Designing a minibinder against a Burkholderiales Rap1a domain protein

This site asks a binder to cover nonpolar surface without leaving nearby charges buried and unpaired. It lies on the helices of a Rap1a immunity protein domain-containing protein from Burkholderiales, where alanines and leucines sit among arginines and acidic side chains.

Target sequence: MKALALSLALLLCPLHAPAQESAAQVTDAQLADYQLGLEAGCRSSGLRRGDSPAKIEAYCGCVMKTLRDNVTRGEWQQAFYFFSKDMPREEMQVLSAVTPKFQACR

Starting minibinder sequence: SAEERARALYEELKRRFPRDPLARAVLLAFGEVLEQRGYENPDVVRMLIAFLESAARYPGIAKDPELAEAVAALKRVAEEMLEEAERRARQ

Computed backbone of the complex, before any changes:
Amino acid sequence: MKALALSLALLLCPLHAPAQESAAQVTDAQLADYQLGLEAGCRSSGLRRGDSPAKIEAYCGCVMKTLRDNVTRGEWQQAFYFFSKDMPREEMQVLSAVTPKFQACR
Amino acid sequence: SAEERARALYEELKRRFPRDPLARAVLLAFGEVLEQRGYENPDVVRMLIAFLESAARYPGIAKDPELAEAVAALKRVAEEMLEEAERRARQ
């Protein structure tokens, strides 16, 4: 019989993980806030590229619309969950079916 | 100058809200305008103001008096930057 459970329990002492316990607990307000962050990142990247304001507005508006039109609520919740856990690879995997569609926004 | 006041406010808000993800998002966009010298272009400043107006309507900002005040302050200083940029463009 393996009695290693006691050792592992001591290594995982914190009972309170970061804010989200599961993706299903993510609220509509948190999802709206997440989308603000994505928009800000899109605009910031456009400024760094030297894109004109008109190009930034058109591209990022199209990107945000594409996300809203193609990402299900469950996928939004899962992406935010991974974001809140600082798991960017998993976050991007959730959105991976949609990100190729951004090419049409160019 | 409005740019100097904008930098001072930006730095103050970074200190005031070091871990707030909404403040960090708004300050990312605002800070990039400062870093790229976007305040010299009225169209860039108009875009920033429109973004701040949109951000002010997000639930996490609208319902938090301290965040709402911070975004309003950023918008006011961005409006001052716009006035300066438009004055220069009339040269």

All structures and changes in binding described here are computed predictions, and none has been confirmed by measurement. The 91-residue binder initially meets the target mainly through helices 2 and 3 and the turn into helix 4. Each variant is built from the best design so far and compared with it, and all substitutions are in the binder.

What happens with V to A at position 33, Y to Q at position 58 and P to L at position 65? Predicted affinity decreases sharply, and the starting design stays. In its loop, binder Y58 rests against target A32 and L36, whereas glutamine keeps only L36. Position 33 grazes target L47 either way, position 65 has no stable contact, and binder Q36 loses target L47. Reduced nonpolar coverage may contribute, but the three effects cannot be separated.

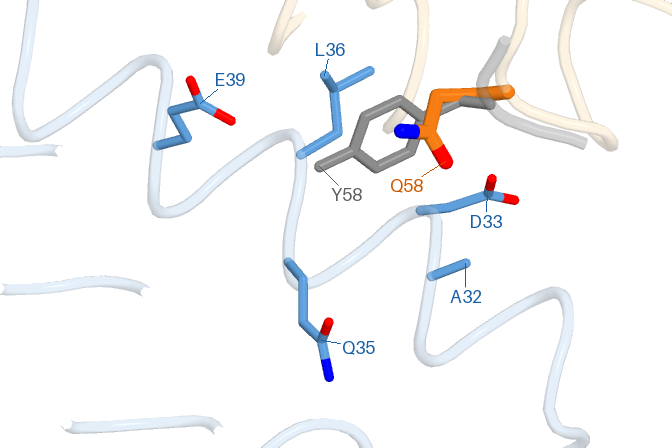
Y to Q at position 58, with the old side chain gray, the new one orange, and target residues including A32 and L36 blue. Each close-up shows one of several predicted models, with close polar atoms joined by dashes; only those that persist from model to model count as bonds in the text.

How does M to F at position 47 fare? It is predicted to bind far worse and is dropped. The methionine in helix 3 contacts target L47, P53, I56 and E57. Phenylalanine gains R43 but gives up L47 and E57, while binder Q36 and D43 lose target L47 and P53, respectively. In this setting, a rigid ring may fit less easily than a flexible chain.

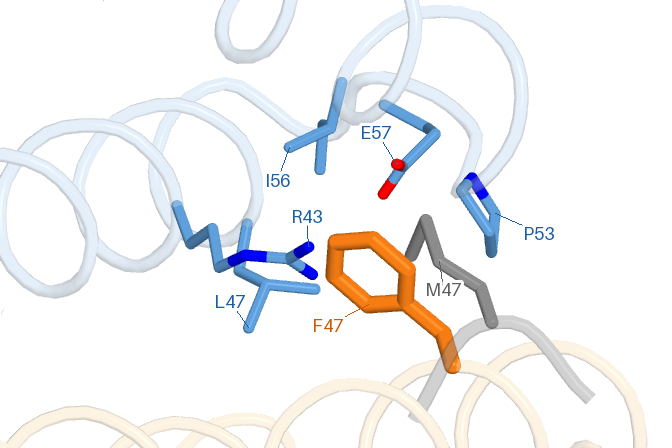
M to F at position 47, with target R43, L47, P53, I56 and E57.

What if M to F at position 47 comes with P to F at position 21 and S to D at position 54? Predicted affinity increases, and all three are carried forward. Proline in helix 2 had no lasting contact, but F21 reaches target D33, Y34 and F83. Binder F47 sits much as in the previous variant, adding a backbone hydrogen bond to target R43. Position 54, previously out of contact, now puts a negative charge near target E39. The new aromatic contacts of F21 are the likeliest benefit, though this variant does not isolate them.

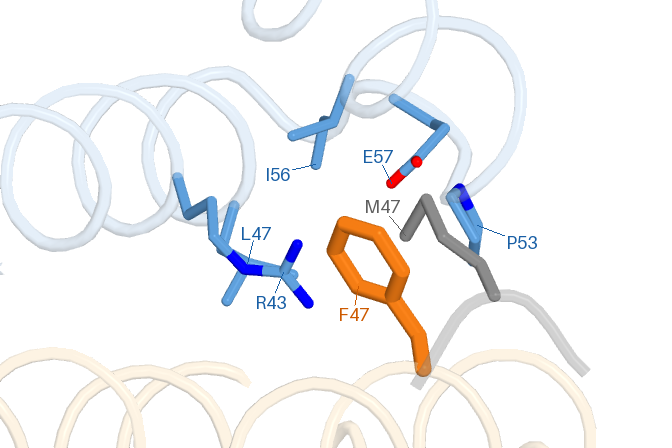
M to F at position 47, beside target R43, L47, P53, I56 and E57.

What does D to N at position 20 do? It is predicted to strengthen binding and joins the best design so far. This loop residue loses its negative charge while keeping roughly its shape. Both side chains only brush target H16, so the contacts do not explain the gain.

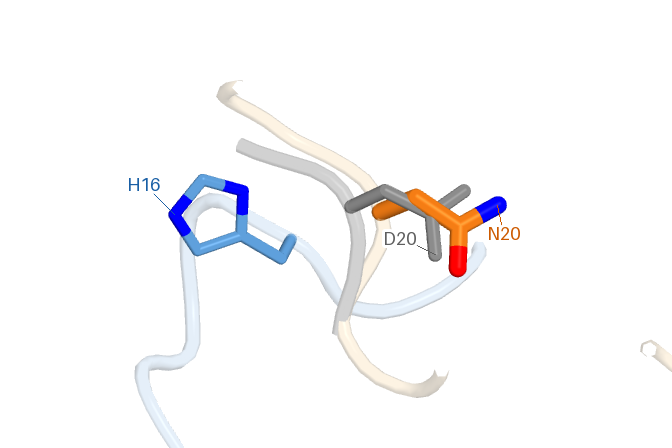
D to N at position 20, with target H16.

What follows from P to H at position 18, N to L at position 20 and F to T at position 21? The combination is predicted to be strongly deleterious and is set aside. Beforehand, binder P18 makes a backbone hydrogen bond to target H16, N20 skims that histidine, and F21 contacts target A17, P18, D33, Y34, F80 and F83. The variant cannot be placed reliably on the target, so its contacts are unknown. Losing the ring is one plausible cause.

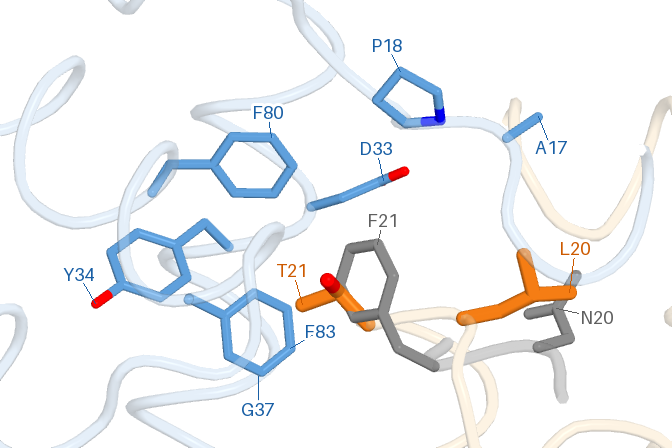
F to T at position 21 and N to L at position 20, with target residues including D33, Y34, F80 and F83.

What is the effect of V to A at position 44? Predicted affinity decreases greatly, so valine stays. Both residues contact target P53 from helix 3, although binder R19 loses its contact with target H16 in the variant. Valine's two extra methyl groups may fit more snugly against the proline ring, but the contacts do not account well for so large a loss.

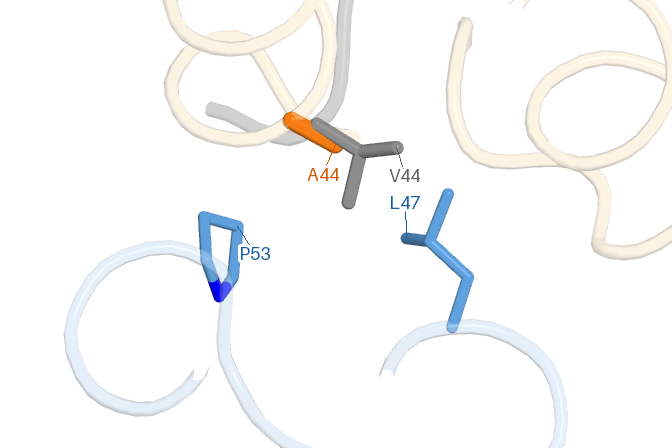
V to A at position 44, with target L47 and P53.

How about A to L at position 29? This is predicted to be beneficial, and leucine is kept. Alanine in helix 2 hardly reaches target L47, while leucine lies against target R43 and S44. Binder F47 gains target L47 but loses its backbone hydrogen bond, binder Q36 leaves target R48, and binder D54 is no longer close to target E39. Leucine probably fills spare room along the target helix, and less charge repulsion may also help.

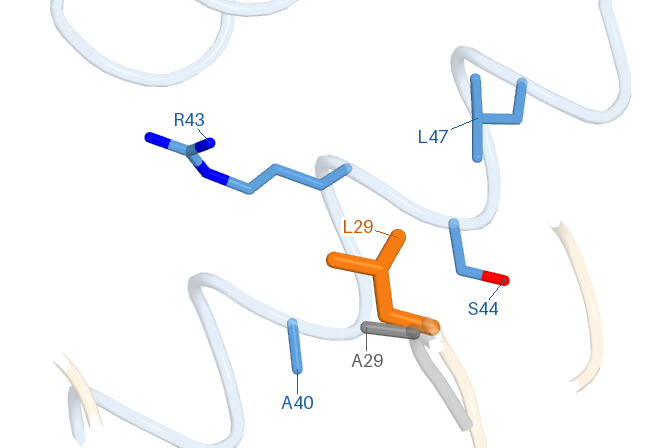
A to L at position 29, with target A40, R43, S44 and L47.

What comes of A to F at position 25? It is predicted to be neutral, and alanine remains. The small helix 2 residue only grazes target G37 and A40, whereas the ring contacts L36, G37 and F83. Meanwhile binder F21 loses target Y34, so the new contacts may be offset by the cost to a neighbour.

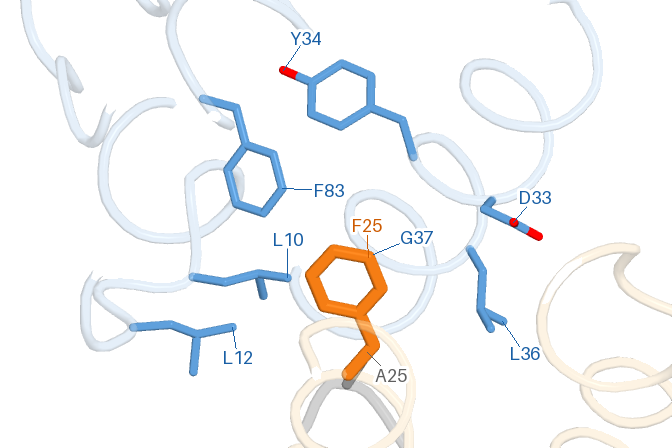
A to F at position 25, with target residues including Y34, L36, G37 and F83.

How does the design respond to D to N at position 43? Predicted affinity is essentially unchanged, and aspartate is retained. Either side chain makes only glancing contact with target P53 from helix 3, suggesting that this charge matters little to the interface.

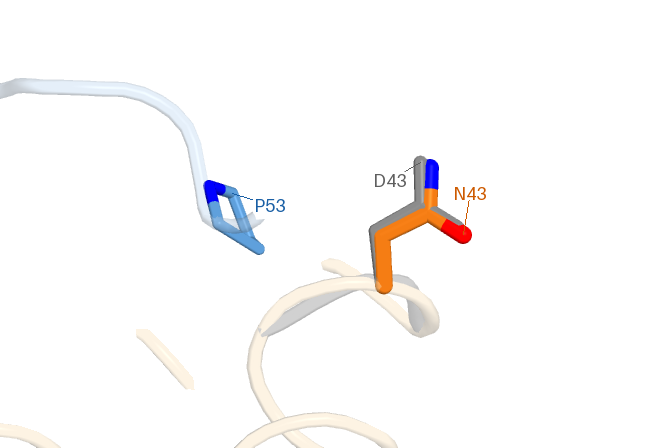
D to N at position 43, with target P53.

What about E to D at position 32? The variant is predicted to bind about equally well and is not adopted. Glutamate in helix 2 lies along target S44, L47 and R48, forming a salt bridge with the arginine. The shorter aspartate keeps that bridge and hydrogen bonds to S44, but loses L47. Binder L29 picks up target L47 and binder Q36 meets target R48, which may compensate.

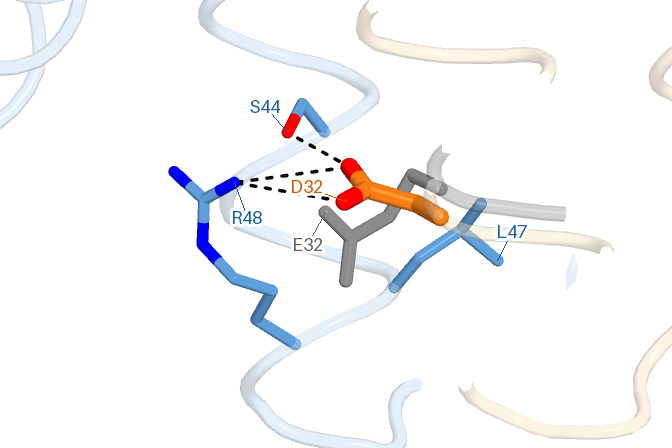
E to D at position 32, with target S44, L47 and R48.

What results from F to P at position 21, L to E at position 28 and F to M at position 47? Together they are predicted to weaken binding, and none is kept. Proline gives up the ring's contacts with target D33, Y34, F80 and F83. Position 28 still meets target S44, though binder L29 no longer does. Methionine keeps all the partners of binder F47 except target R43, and binder D54 again approaches target E39. Since methionine was favored in the earlier single comparison, losing F21 seems a likelier cause, with the effect of E28 unresolved.

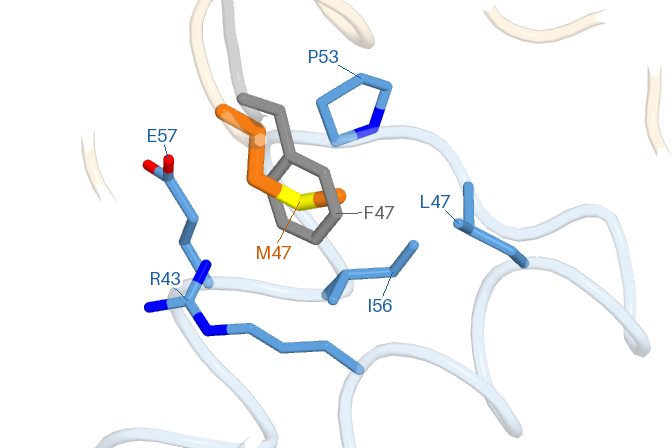
F to M at position 47, with target R43, L47, P53, I56 and E57.

How do E to I at position 32, F to E at position 51 and P to L at position 59 fare together? They are predicted to weaken binding severely and are discarded. In the best design so far, E32 pairs with target R48, F51 covers target L36, A40 and R43, and P59 meets target A29, A32 and D33. No dependable bound arrangement emerges for the variant. Putting a carboxylate on the largely nonpolar patch beneath F51 could be costly, but the other substitutions may contribute.

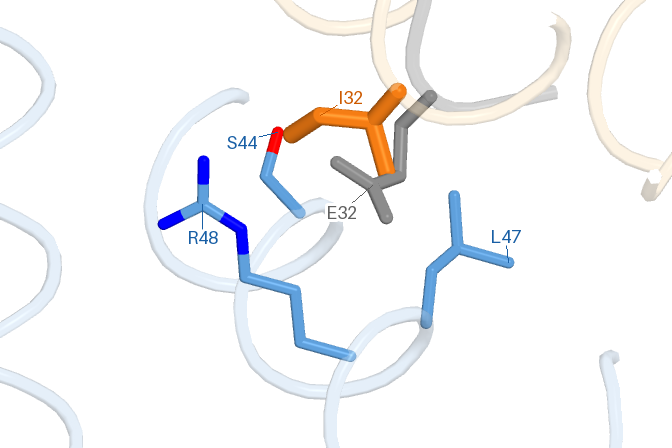
E to I at position 32, with target S44, L47 and R48.

What happens with E to S at position 32? The substitution is predicted to be neutral, so glutamate stays. Serine gives up the salt bridge to target R48, keeps contact with S44 and L47, and hydrogen bonds to S44. Binder Q36 now touches target R48. The salt bridge appears dispensable, perhaps because water competes for both charges.

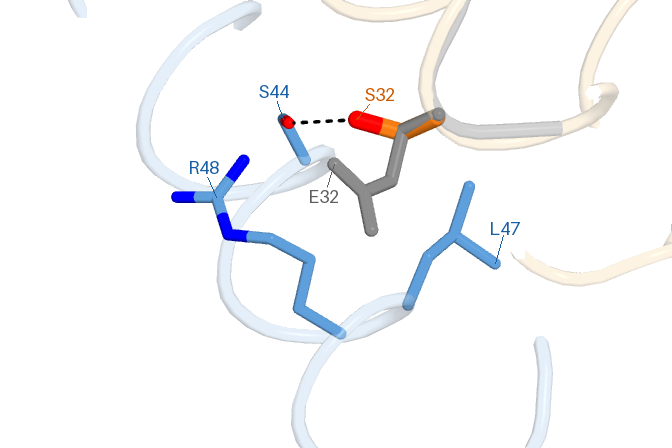
E to S at position 32, with target S44, L47 and R48.

And F to S at position 21? Predicted affinity decreases, and phenylalanine is retained. Serine loses target D33, Y34, F80 and F83, making only a faint contact with L11. Binder P59 also loses target A29, and binder G60 its backbone hydrogen bond to target D33. This single substitution isolates the value of F21, which probably comes from nesting among the target's aromatic rings.

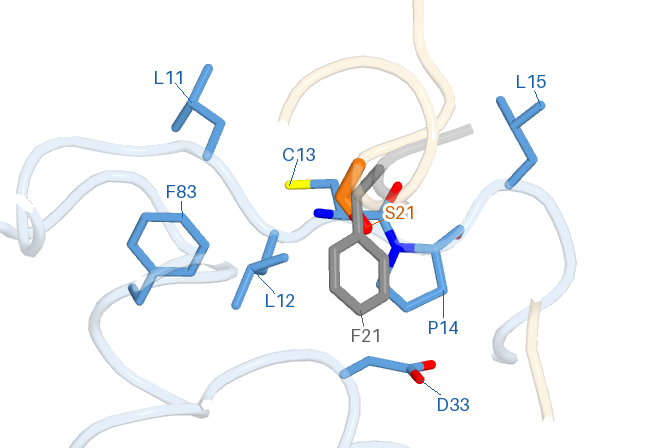
F to S at position 21, with target residues including L11, D33 and F83.

What do L to W at position 29, F to A at position 47 and G to K at position 60 do? The variant is predicted to bind much worse and is left behind. Tryptophan contacts target R43 and S44 as leucine did, and lysine replaces glycine's backbone hydrogen bond to target D33 with a salt bridge. Alanine loses target R43, L47, P53, I56 and E57, and several other binder contacts shift. Uncovering that patch is a plausible cause, though no substitution is tested alone here.

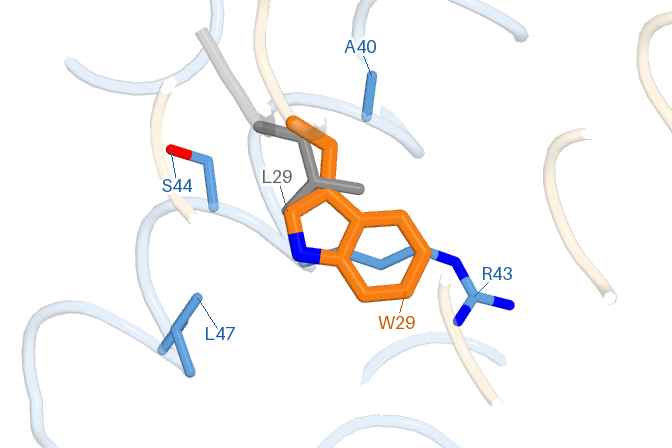
L to W at position 29, with target A40, R43, S44 and L47.

Where does F to W at position 51 lead? Predicted binding stays about level, and phenylalanine remains. Both rings reach from helix 3 to target L36, A40 and R43, and binder Q36 gains target R48 in the variant. The patch seems to accommodate a larger aromatic group without rewarding it.

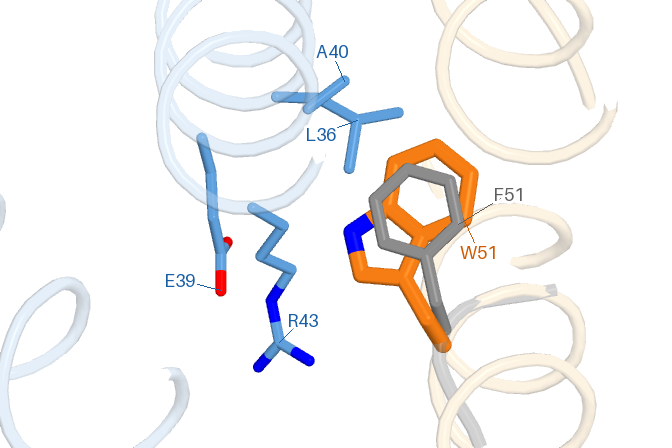
F to W at position 51, with target L36, E39, A40 and R43.

What is the result of E to G at position 32, D to L at position 43 and Y to S at position 58? The set is predicted to be neutral and is not carried forward. Glycine loses the salt bridge and only skims target L47, while position 43 stays at the fringe of target P53. Serine trades tyrosine's contacts with target A32 and L36 for a hydrogen bond to D33, and binder F51 loses target R43. These positions appear tolerant, although gains and losses could be cancelling.

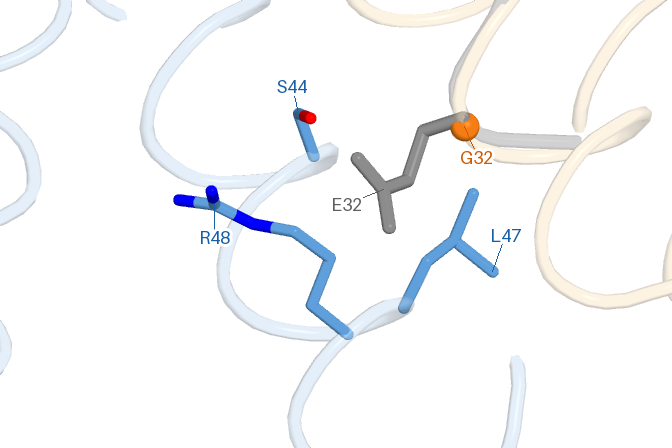
E to G at position 32, with target S44, L47 and R48.

Which design is best overall? It carries D to N at position 20, P to F at position 21, A to L at position 29, M to F at position 47 and S to D at position 54. It is predicted to bind far better than the start, with a confidently modelled interface.

Final sequence: SAEERARALYEELKRRFPRNFLARAVLLLFGEVLEQRGYENPDVVRFLIAFLEDAARYPGIAKDPELAEAVAALKRVAEEMLEEAERRARQ

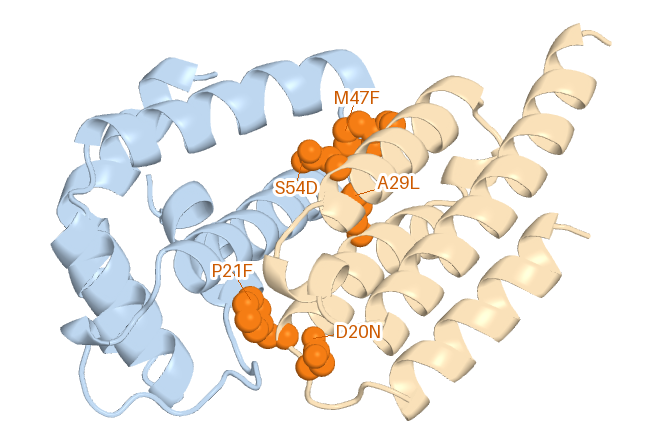
The whole final complex, with the target pale blue, the binder pale orange and side chains that differ from the start as orange spheres.

What does this target want from a binder? The predictions favor nonpolar side chains spread along its helices. Single substitutions support an aromatic ring at binder position 21 against target Y34, F80 and F83, leucine at 29 against target R43 and S44, and valine at 44 against target P53. They also favor asparagine over aspartate at 20, for unclear reasons. Position 51 accepts phenylalanine or tryptophan over target L36 and A40. Position 47 appears to need a large nonpolar residue, though phenylalanine is never shown to beat methionine and is predicted to be much worse when introduced alone. Binder P59 and G60 complete the interface around target D33.

The predictions are largely indifferent to the negative charges at binder positions 32 and 43, and to extra bulk at 25. They argue against shrinking positions 21, 29 or 44 and, on the weaker evidence of combined substitutions, against alanine at 47 or an acidic side chain at 51.